# Mutating an antibody Fv against a Corynebacterium N-acetyltransferase

Target N-acetyltransferase: MEQTSSPGTNAAQGDSRLEVSRTESSYLLDVEGQRAGFADFLDRGEVRDFNHTVVFPEFRGRGLSAPLIEGALQDTRRAGLKVRPTCSAVARFIEGNPEYQDLVVQEG

Starting Fv, with heavy (H:) and light (L:) chains each numbered sequentially: VH: QVQLQESGPGLVKPSETLSLTCAVSGHSISDYYYWGWIRQPPGRGLEWIGSILSNGYASTNPSLKSRATISVDTSKNQFSLKLNSVTAADTAVYYCARSFNDDGDFDYWGQGTLVTVSS VL: DIQLTQSPSFLSASVGDRVTIICRASQGTDYYLAWYQQKPGKAPKLLIYANNKLQSGVPSRFSGSGSGTEFTLTISSLQPEDFATYYCQQDVRGIWTFGQGTKVEIK

Folding the sequences together gives this model.
Amino acid sequence: MEQTSSPGTNAAQGDSRLEVSRTESSYLLDVEGQRAGFADFLDRGEVRDFNHTVVFPEFRGRGLSAPLIEGALQDTRRAGLKVRPTCSAVARFIEGNPEYQDLVVQEG
Amino acid sequence: QVQLQESGPGLVKPSETLSLTCAVSGHSISDYYYWGWIRQPPGRGLEWIGSILSNGYASTNPSLKSRATISVDTSKNQFSLKLNSVTAADTAVYYCARSFNDDGDFDYWGQGTLVTVSS
Amino acid sequence: DIQLTQSPSFLSASVGDRVTIICRASQGTDYYLAWYQQKPGKAPKLLIYANNKLQSGVPSRFSGSGSGTEFTLTISSLQPEDFATYYCQQDVRGIWTFGQGTKVEIK
Repeated sequence: MEQTSSPGTNAAQGDSRLEVSRTESSYLLDVEGQRAGFADFLDRGEVRDFNHTVVFPEFRGRGLSAPLIEGALQDTRRAGLKVRPTCSAVARFIEGNPEYQDLVVQEG
Repeated sequence: QVQLQESGPGLVKPSETLSLTCAVSGHSISDYYYWGWIRQPPGRGLEWIGSILSNGYASTNPSLKSRATISVDTSKNQFSLKLNSVTAADTAVYYCARSFNDDGDFDYWGQGTLVTVSS
Repeated sequence: DIQLTQSPSFLSASVGDRVTIICRASQGTDYYLAWYQQKPGKAPKLLIYANNKLQSGVPSRFSGSGSGTEFTLTISSLQPEDFATYYCQQDVRGIWTFGQGTKVEIK
């Protein structure tokens, strides 16, 4: 079990067990063993394009997208990839957590 | 800037269907936000009716679940409310609003439109 | 069932007063609470989100505190434009609930 929240974020509270995992096309968030959401991506060369993020309604109101997105960005960095934050949830997370700005692919 | 605007008939007869549309400008409805309907009877408090994601996933107030349908049209950047079998108790100002992410607040609101249910 | 109960439902205050409004939630810990201001004839305006975060453009005299089941909105020095009705709200597993409101009037 892994929890990935950062100090000072409005991320999920620390009394829930959170796990972020990855498939070929999505990062998955599990809360206490139940699927709570996902962040879809498409790889194009050395760029991971995050294009859709969902926290299921049963898990809303707790700020759970933050640990999901942070786990996804940390794994993407570990893979040596850049990020295109097509999804506004990912874009705003990076805006509020500038330590991930170095991952963002430059346009143009 | 994001703007939301309600539209629809201001007068509806009892037993008919109330039908409202919210037009969204300055932002794509396909992005990650819930789009909600909230109403307020004159002189009363706020009541959430329902919310919808752009993919059609909807959540509805249990007290209205049998009568309320929320839908989204991403090609028109709009979402809509239908409330069946209305009575005078459904007279209210109807607001559309955007709920940001999974924090659950409504950060942008339409101006509201009064719908009166009367014969 | 999810319920938010505000206290007081009504209060009378003077410009410069410190005002405190309480919201009590029937659901336990982990859920964020928001506060709204509504003036007559206008849509609600978001003041505070995620329990204690000030929305952009909202004066710093407004603050939120609390967690779990009890939350507080404070106006440190009431101004003429602050006479309004205030609502708390939660999203609990995709069900949005508002408190009944607190009307703040001129004493």

All structures and mutation effects described here come from computational prediction, not from measurement.

## Light-chain and heavy-chain loops

Variant 1. The starting design has no reliably modelled position on the target. What does L:Lys53→Ser in CDR-L2 do?

Prediction: Predicted binding is about the same, so the starting sequence remains the working design. The placement is still too uncertain to interpret.

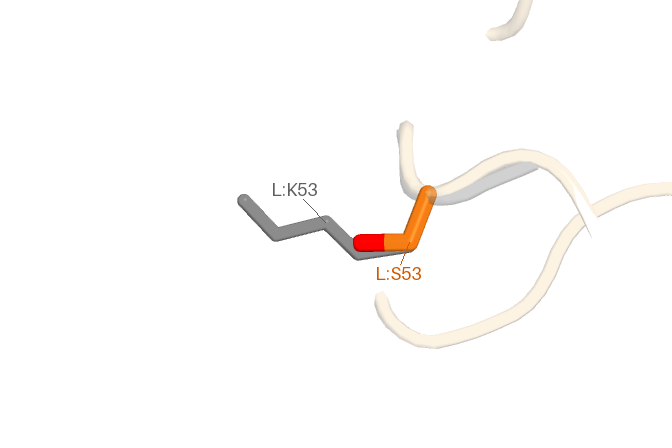
L:Lys53→Ser is overlaid on the variant's pose, old side chain gray and new orange, with no target residue (blue elsewhere) near enough to draw. Here and below, any dashes link polar atoms that lie close in one sampled model; the description keeps to bonds found in a majority of the models.

Variant 2. What about L:Arg93→Leu in CDR-L3, where no contacts can yet be assigned?

Prediction: Binding is predicted to weaken, and the mutation is dropped. Without a dependable complex, the cause is unclear.

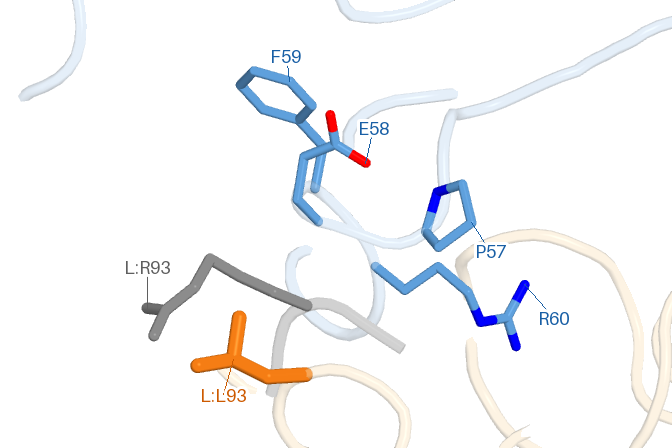
L:Arg93→Leu beside target Pro57, Glu58, Phe59 and Arg60.

Variant 3. H:Tyr57 in CDR-H2 and H:Asp102 in CDR-H3 also lack assignable partners. What follows from H:Tyr57→Met with H:Asp102→Ser?

Prediction: The pair gives weaker predicted binding and is discarded. Again, no trustworthy contacts explain why.

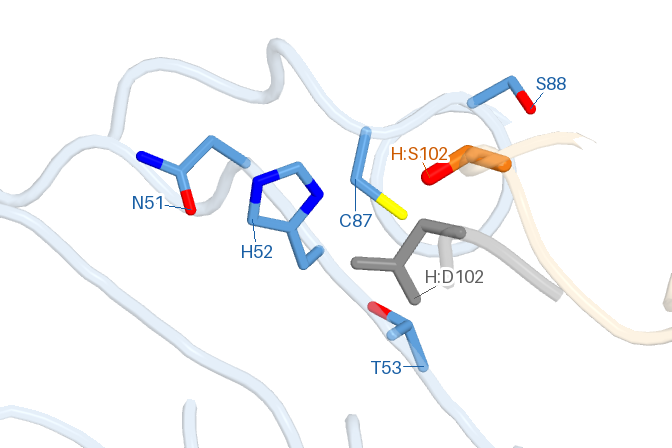
H:Asp102→Ser, overlaid on the variant's pose near target His52, Thr53 and Ser88.

Variant 4. With the placement still unresolved, how do L:Asp91→Gln and L:Gly94→Ser in CDR-L3 fare?

Prediction: Predicted binding is stronger, and both mutations enter the working design. The Fv now adopts a defined position. L:Gln91 lies against target Arg60 and hydrogen-bonds to the Gly61 backbone, while L:Ser94 grazes target Pro57 and Arg60. Glutamine may anchor the binder's loop and serine may stiffen it, but this variant cannot separate their contributions.

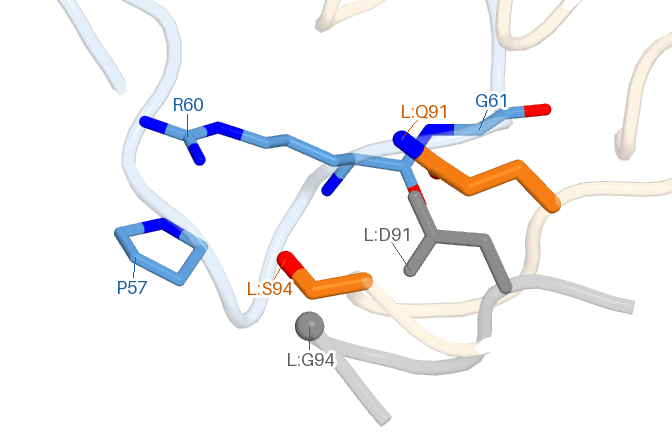
L:Asp91→Gln and L:Gly94→Ser with target Pro57, Arg60 and Gly61.

## Around the target's Arg60–Gly63 loop

Variant 5. L:Tyr32 in CDR-L1 shares a backbone hydrogen bond with target Gly61 and rests on Gly63. What does L:Tyr32→Asn change?

Prediction: It strengthens predicted binding and is carried forward. The backbone bond survives, and H:Asp102 gains a hydrogen bond to the target's Gly63 backbone, although heavy-chain contacts with target Thr53 and Arg60 are lost. Removing the ring may let the target loop settle against CDR-H3.

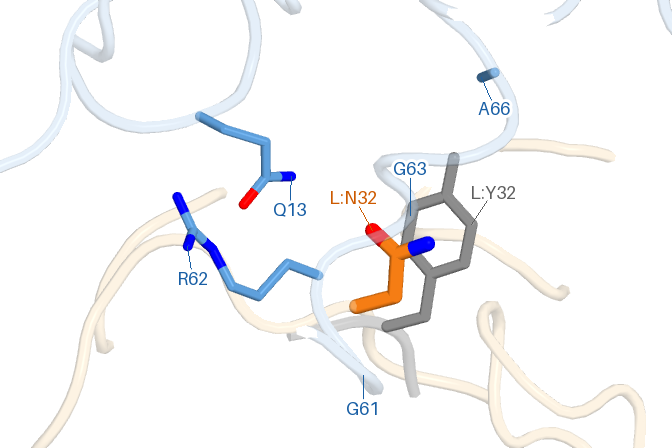
L:Tyr32→Asn beside target Gly61, Arg62 and Gly63.

Variant 6. L:Asn32 holds target Gly61 backbone to backbone. What happens with L:Asn32→Gly?

Prediction: Predicted binding is far weaker, so asparagine stays. The Fv can no longer be placed reliably. Glycine has the atoms for the same bond, but its flexibility probably leaves them poorly positioned.

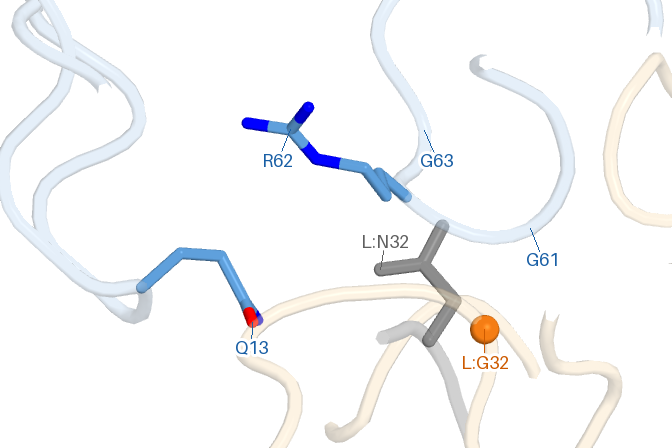
L:Asn32→Gly, overlaid on the earlier pose near target Gly61, Arg62 and Gly63.

Variant 7. H:Tyr34 in CDR-H1 leans on target Arg60 and hydrogen-bonds to it. How does H:Tyr34→Ser compare?

Prediction: Little changes in predicted binding, and the working design keeps tyrosine. Serine only brushes Arg60. Elsewhere, H:Asp31 replaces H:Tyr33 in bonding to target Ser88, and H:Phe100 reaches target Ala89, adjustments that may offset the loss.

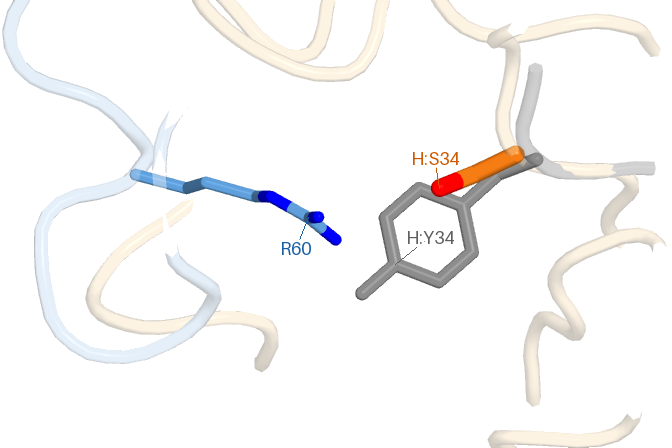
H:Tyr34→Ser beside target Arg60.

## The target's arginines and neighbouring backbone

Variant 8. H:Asp103 in CDR-H3 forms a salt bridge with Arg92 on a target helix. What is the effect of H:Asp103→Met?

Prediction: Computed binding weakens sharply, and aspartate is retained. No dependable complex emerges. Methionine cannot pair with arginine's charge, which suggests that the bridge helps orient the Fv.

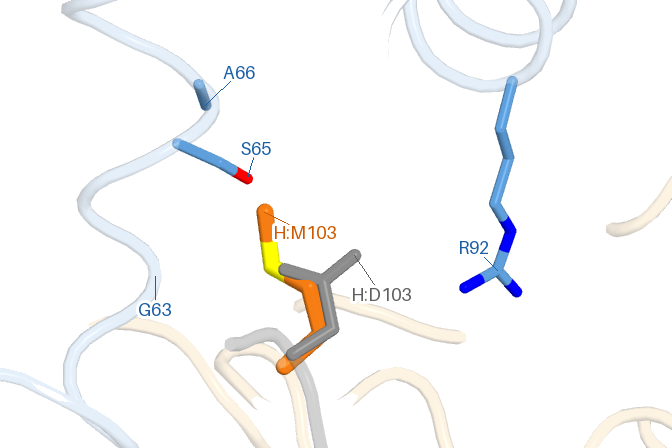
H:Asp103→Met with target Gly63, Ser65, Ala66 and Arg92.

Variant 9. L:Tyr31 in CDR-L1 lies across target Gly61 and Arg62. How does L:Tyr31→Glu fare?

Prediction: Much weaker predicted binding rules it out. Glutamate touches the same residues, but H:Asp102 rearranges, trading its earlier hold on target Gly63 for backbone-to-backbone bonds. A broad ring probably supports this loop better than a flexible acid, even beside an arginine.

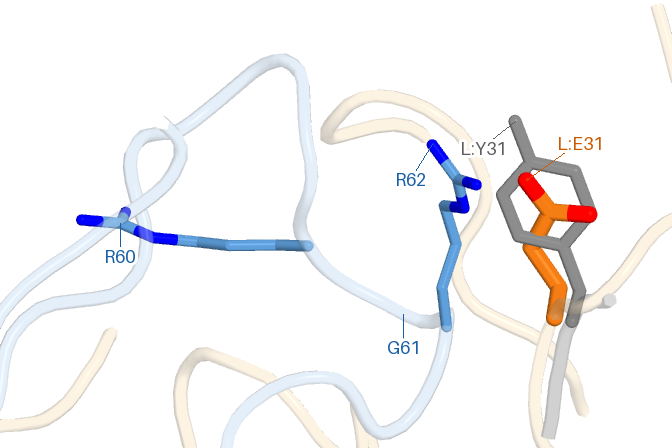
L:Tyr31→Glu against target Arg60, Gly61 and Arg62.

Variant 10. L:Asn32 and L:Gln91 both bond to the target's Gly61 backbone, and L:Gln91 also contacts Arg60. What do the reversions L:Asn32→Tyr and L:Gln91→Asp do?

Prediction: Together they weaken predicted binding, and neither is kept. L:Asp91 makes a salt bridge with target Arg60, but H:Tyr32 and H:Tyr34 lose their hydrogen bonds to that arginine. L:Tyr32 presses on target Arg62 and Gly63. Given variant 5, this ring could account for the decline, leaving the aspartate's role uncertain.

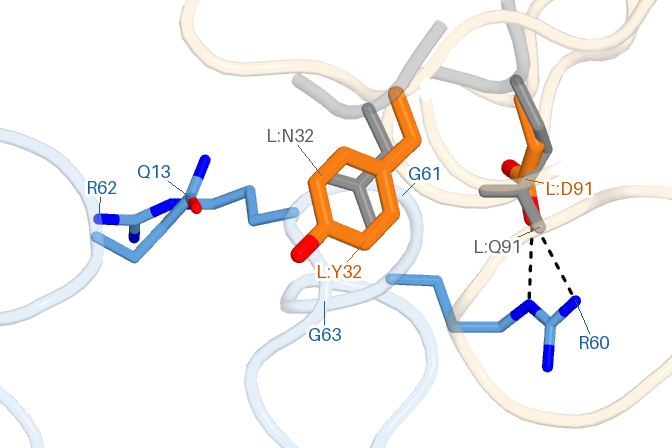
L:Asn32→Tyr and L:Gln91→Asp along target Arg60 to Gly63.

Variant 11. H:Asp102 nestles against target Val55, Gly63 and Ser65, bonding to the backbone at Gly61 and Gly63–Ser65 and to the Ser65 side chain. L:Val92 in CDR-L3 skims target Arg60. What results from H:Asp102→Ala with L:Val92→Leu?

Prediction: Modelled binding becomes far weaker, and both are rejected. The Fv shifts, leaving L:Leu92 without a consistent partner. H:Ala102 touches target Ser65 but hydrogen-bonds only through its backbone. Losing the carboxylate's network is a plausible cause, though the leucine may contribute.

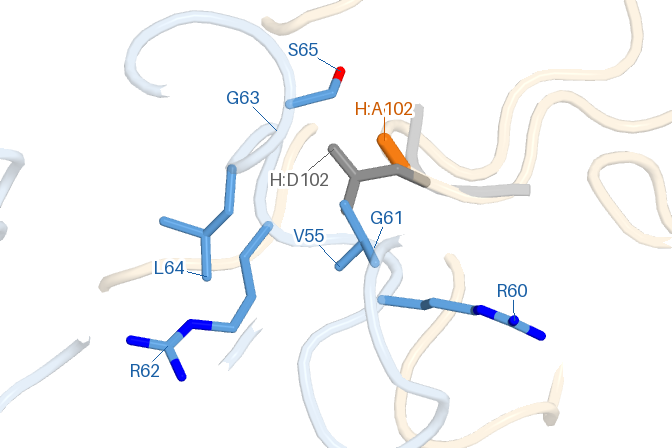
H:Asp102→Ala among target Val55 and Arg60 to Ser65.

Variant 12. H:Leu53 in CDR-H2 just reaches target Arg60, and H:Phe100 in CDR-H3 sits against target Arg92. What about H:Leu53→Ile with H:Phe100→Gln?

Prediction: Predicted binding is much weaker, so the working design stands. Both replacements keep their neighbours, but hydrogen bonds from H:Tyr32 to target Arg60 and from H:Asp102 to target Gly63 disappear. The phenyl ring may brace CDR-H3, although either mutation could be responsible.

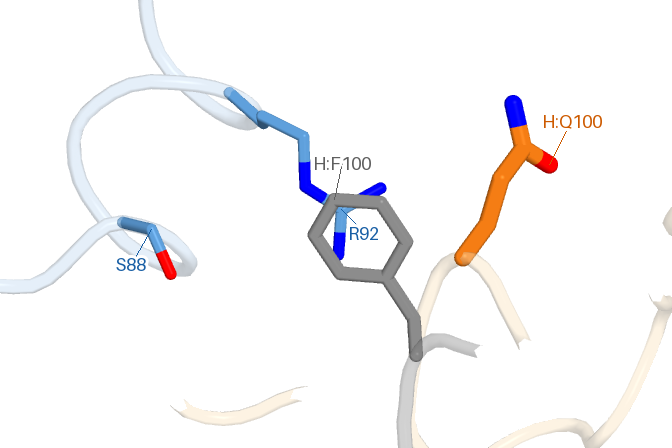
H:Phe100→Gln beside target Ser88 and Arg92.

## Both sides of target Arg60

Variant 13. L:Asn32 still makes its backbone bond to target Gly61. What does L:Asn32→Glu do?

Prediction: Expected binding is essentially unchanged, and asparagine remains. Glutamate preserves the bond and adds contact with target Arg62 and Gly63, to no evident benefit. The position seems to prefer a medium-sized polar side chain to a bulky ring or none at all.

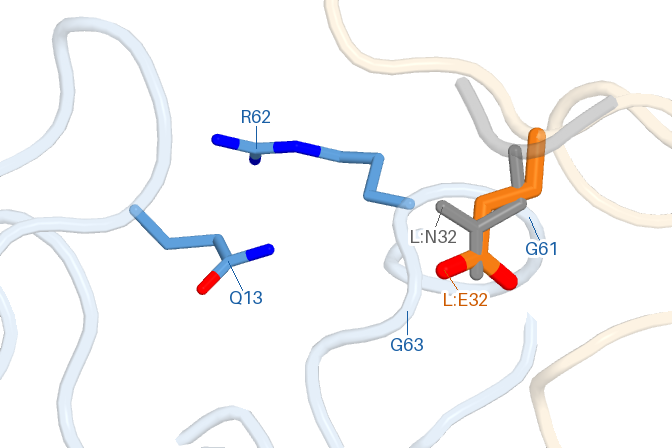
L:Asn32→Glu near target Gly61, Arg62 and Gly63.

Variant 14. H:Asn101 in CDR-H3 makes only glancing contact with target Arg60. How does H:Asn101→Asp compare?

Prediction: Binding is predicted to be stronger, and the mutation joins the working design. Aspartate fits against Arg60, forms a salt bridge with it and hydrogen-bonds to the target's Val55 backbone. It likely helps by adding a complementary charge with almost no change in size.

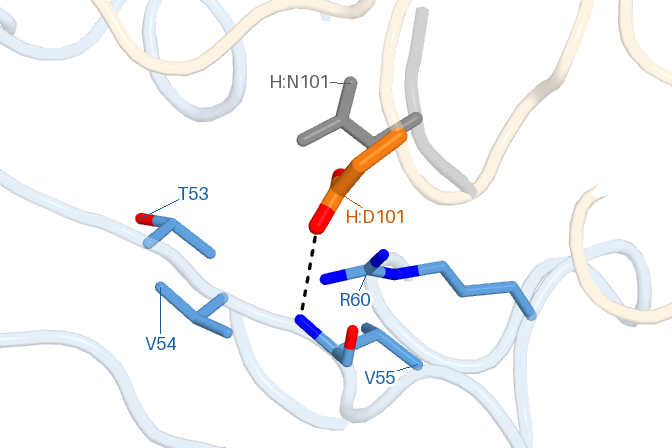
H:Asn101→Asp with target Thr53, Val54, Val55 and Arg60.

Variant 15. H:Tyr32 in CDR-H1 covers target His52 and Val54 and hydrogen-bonds to Arg60. L:Arg93 lies against target Glu58 and shares a backbone bond with Arg60. What follows from H:Tyr32→Asp with L:Arg93→Glu?

Prediction: The pair greatly weakens predicted binding and is set aside. H:Asp32 finds no lasting contact, and H:Asp101 loses its bond to target Val55. L:Glu93 keeps the old contacts but places an acid beside target Glu58. Lost aromatic packing and charge repulsion may both matter.

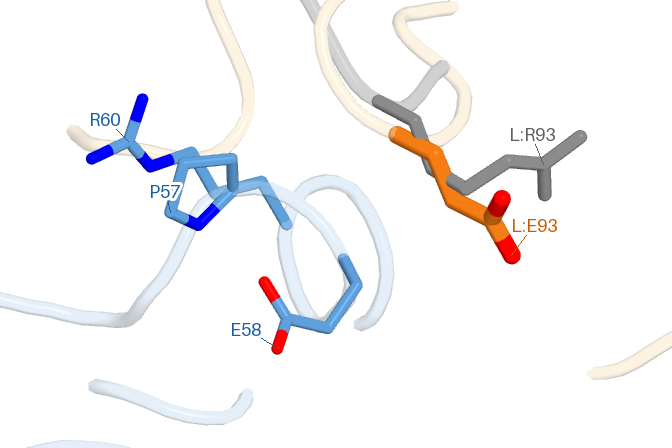
L:Arg93→Glu beside target Pro57, Glu58 and Arg60.

Variant 16. L:Arg93 contacts target Glu58 and Arg60, whereas L:Trp96, also in CDR-L3, has no regular target partner. What happens when L:Arg93→Glu accompanies L:Trp96→Ser?

Prediction: Predicted binding is again far weaker, and neither is adopted. Contacts at these positions are unchanged, yet H:Tyr32 and H:Asp102 lose hydrogen bonds to the target loop. Repulsion from target Glu58 is a suspect, but tryptophan may also support the binder's loops from within.

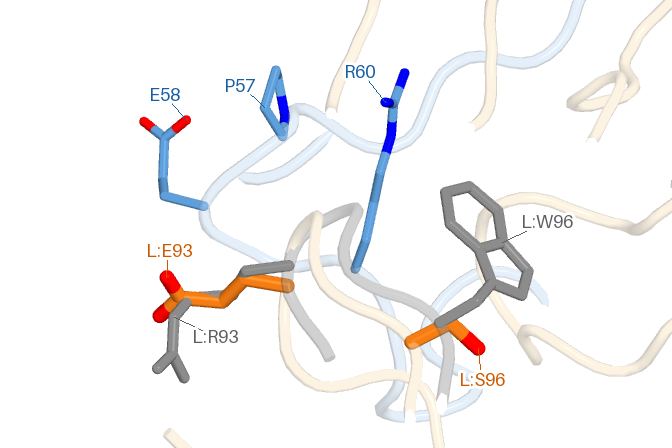
L:Arg93→Glu and L:Trp96→Ser with target Pro57, Glu58 and Arg60.

## The whole interface

The best design is variant 14, carrying H:Asn101→Asp, L:Tyr32→Asn, L:Asp91→Gln and L:Gly94→Ser. Its predicted binding is far stronger than the starting design's, with moderate confidence in the modelled interface.

Final sequence: VH: QVQLQESGPGLVKPSETLSLTCAVSGHSISDYYYWGWIRQPPGRGLEWIGSILSNGYASTNPSLKSRATISVDTSKNQFSLKLNSVTAADTAVYYCARSFDDDGDFDYWGQGTLVTVSS VL: DIQLTQSPSFLSASVGDRVTIICRASQGTDYNLAWYQQKPGKAPKLLIYANNKLQSGVPSRFSGSGSGTEFTLTISSLQPEDFATYYCQQQVRSIWTFGQGTKVEIK

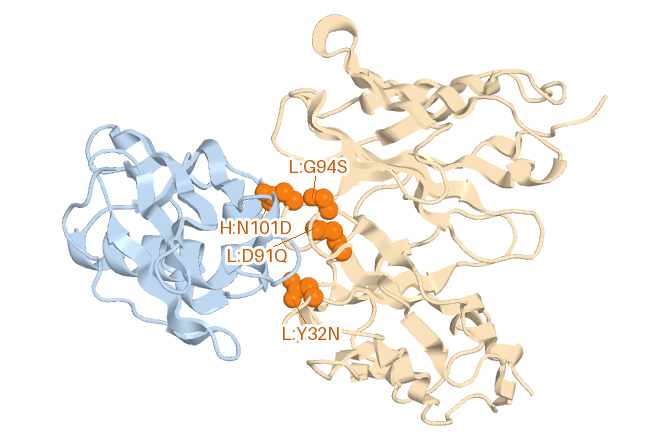
The final complex, with the target pale blue, the binder pale orange and side chains that differ from the start as orange spheres.

The predictions favor a binder that surrounds target Arg60, grips the backbone from Gly61 to Ser65 and pairs with Arg92. An acidic CDR-H3 serves all three purposes: H:Asp101 meets Arg60, H:Asp102 bonds to the backbone, and H:Asp103 and H:Asp105 bridge to Arg92.

Around this core, they favor an aromatic ring at L:31 and a medium-sized polar residue at L:32. Paired mutations give less direct support to H:Tyr32, H:Phe100, L:Arg93, L:Trp96 and the combination of L:Gln91 with L:Ser94, while H:34 tolerates a smaller side chain.

They argue against glycine at L:32, removing the CDR-H3 acids, and adding acids indiscriminately. Negative charge appears useful where it pairs with a target arginine without disturbing its neighbours, and risky where it replaces the ring at L:31 or H:32 or faces target Glu58.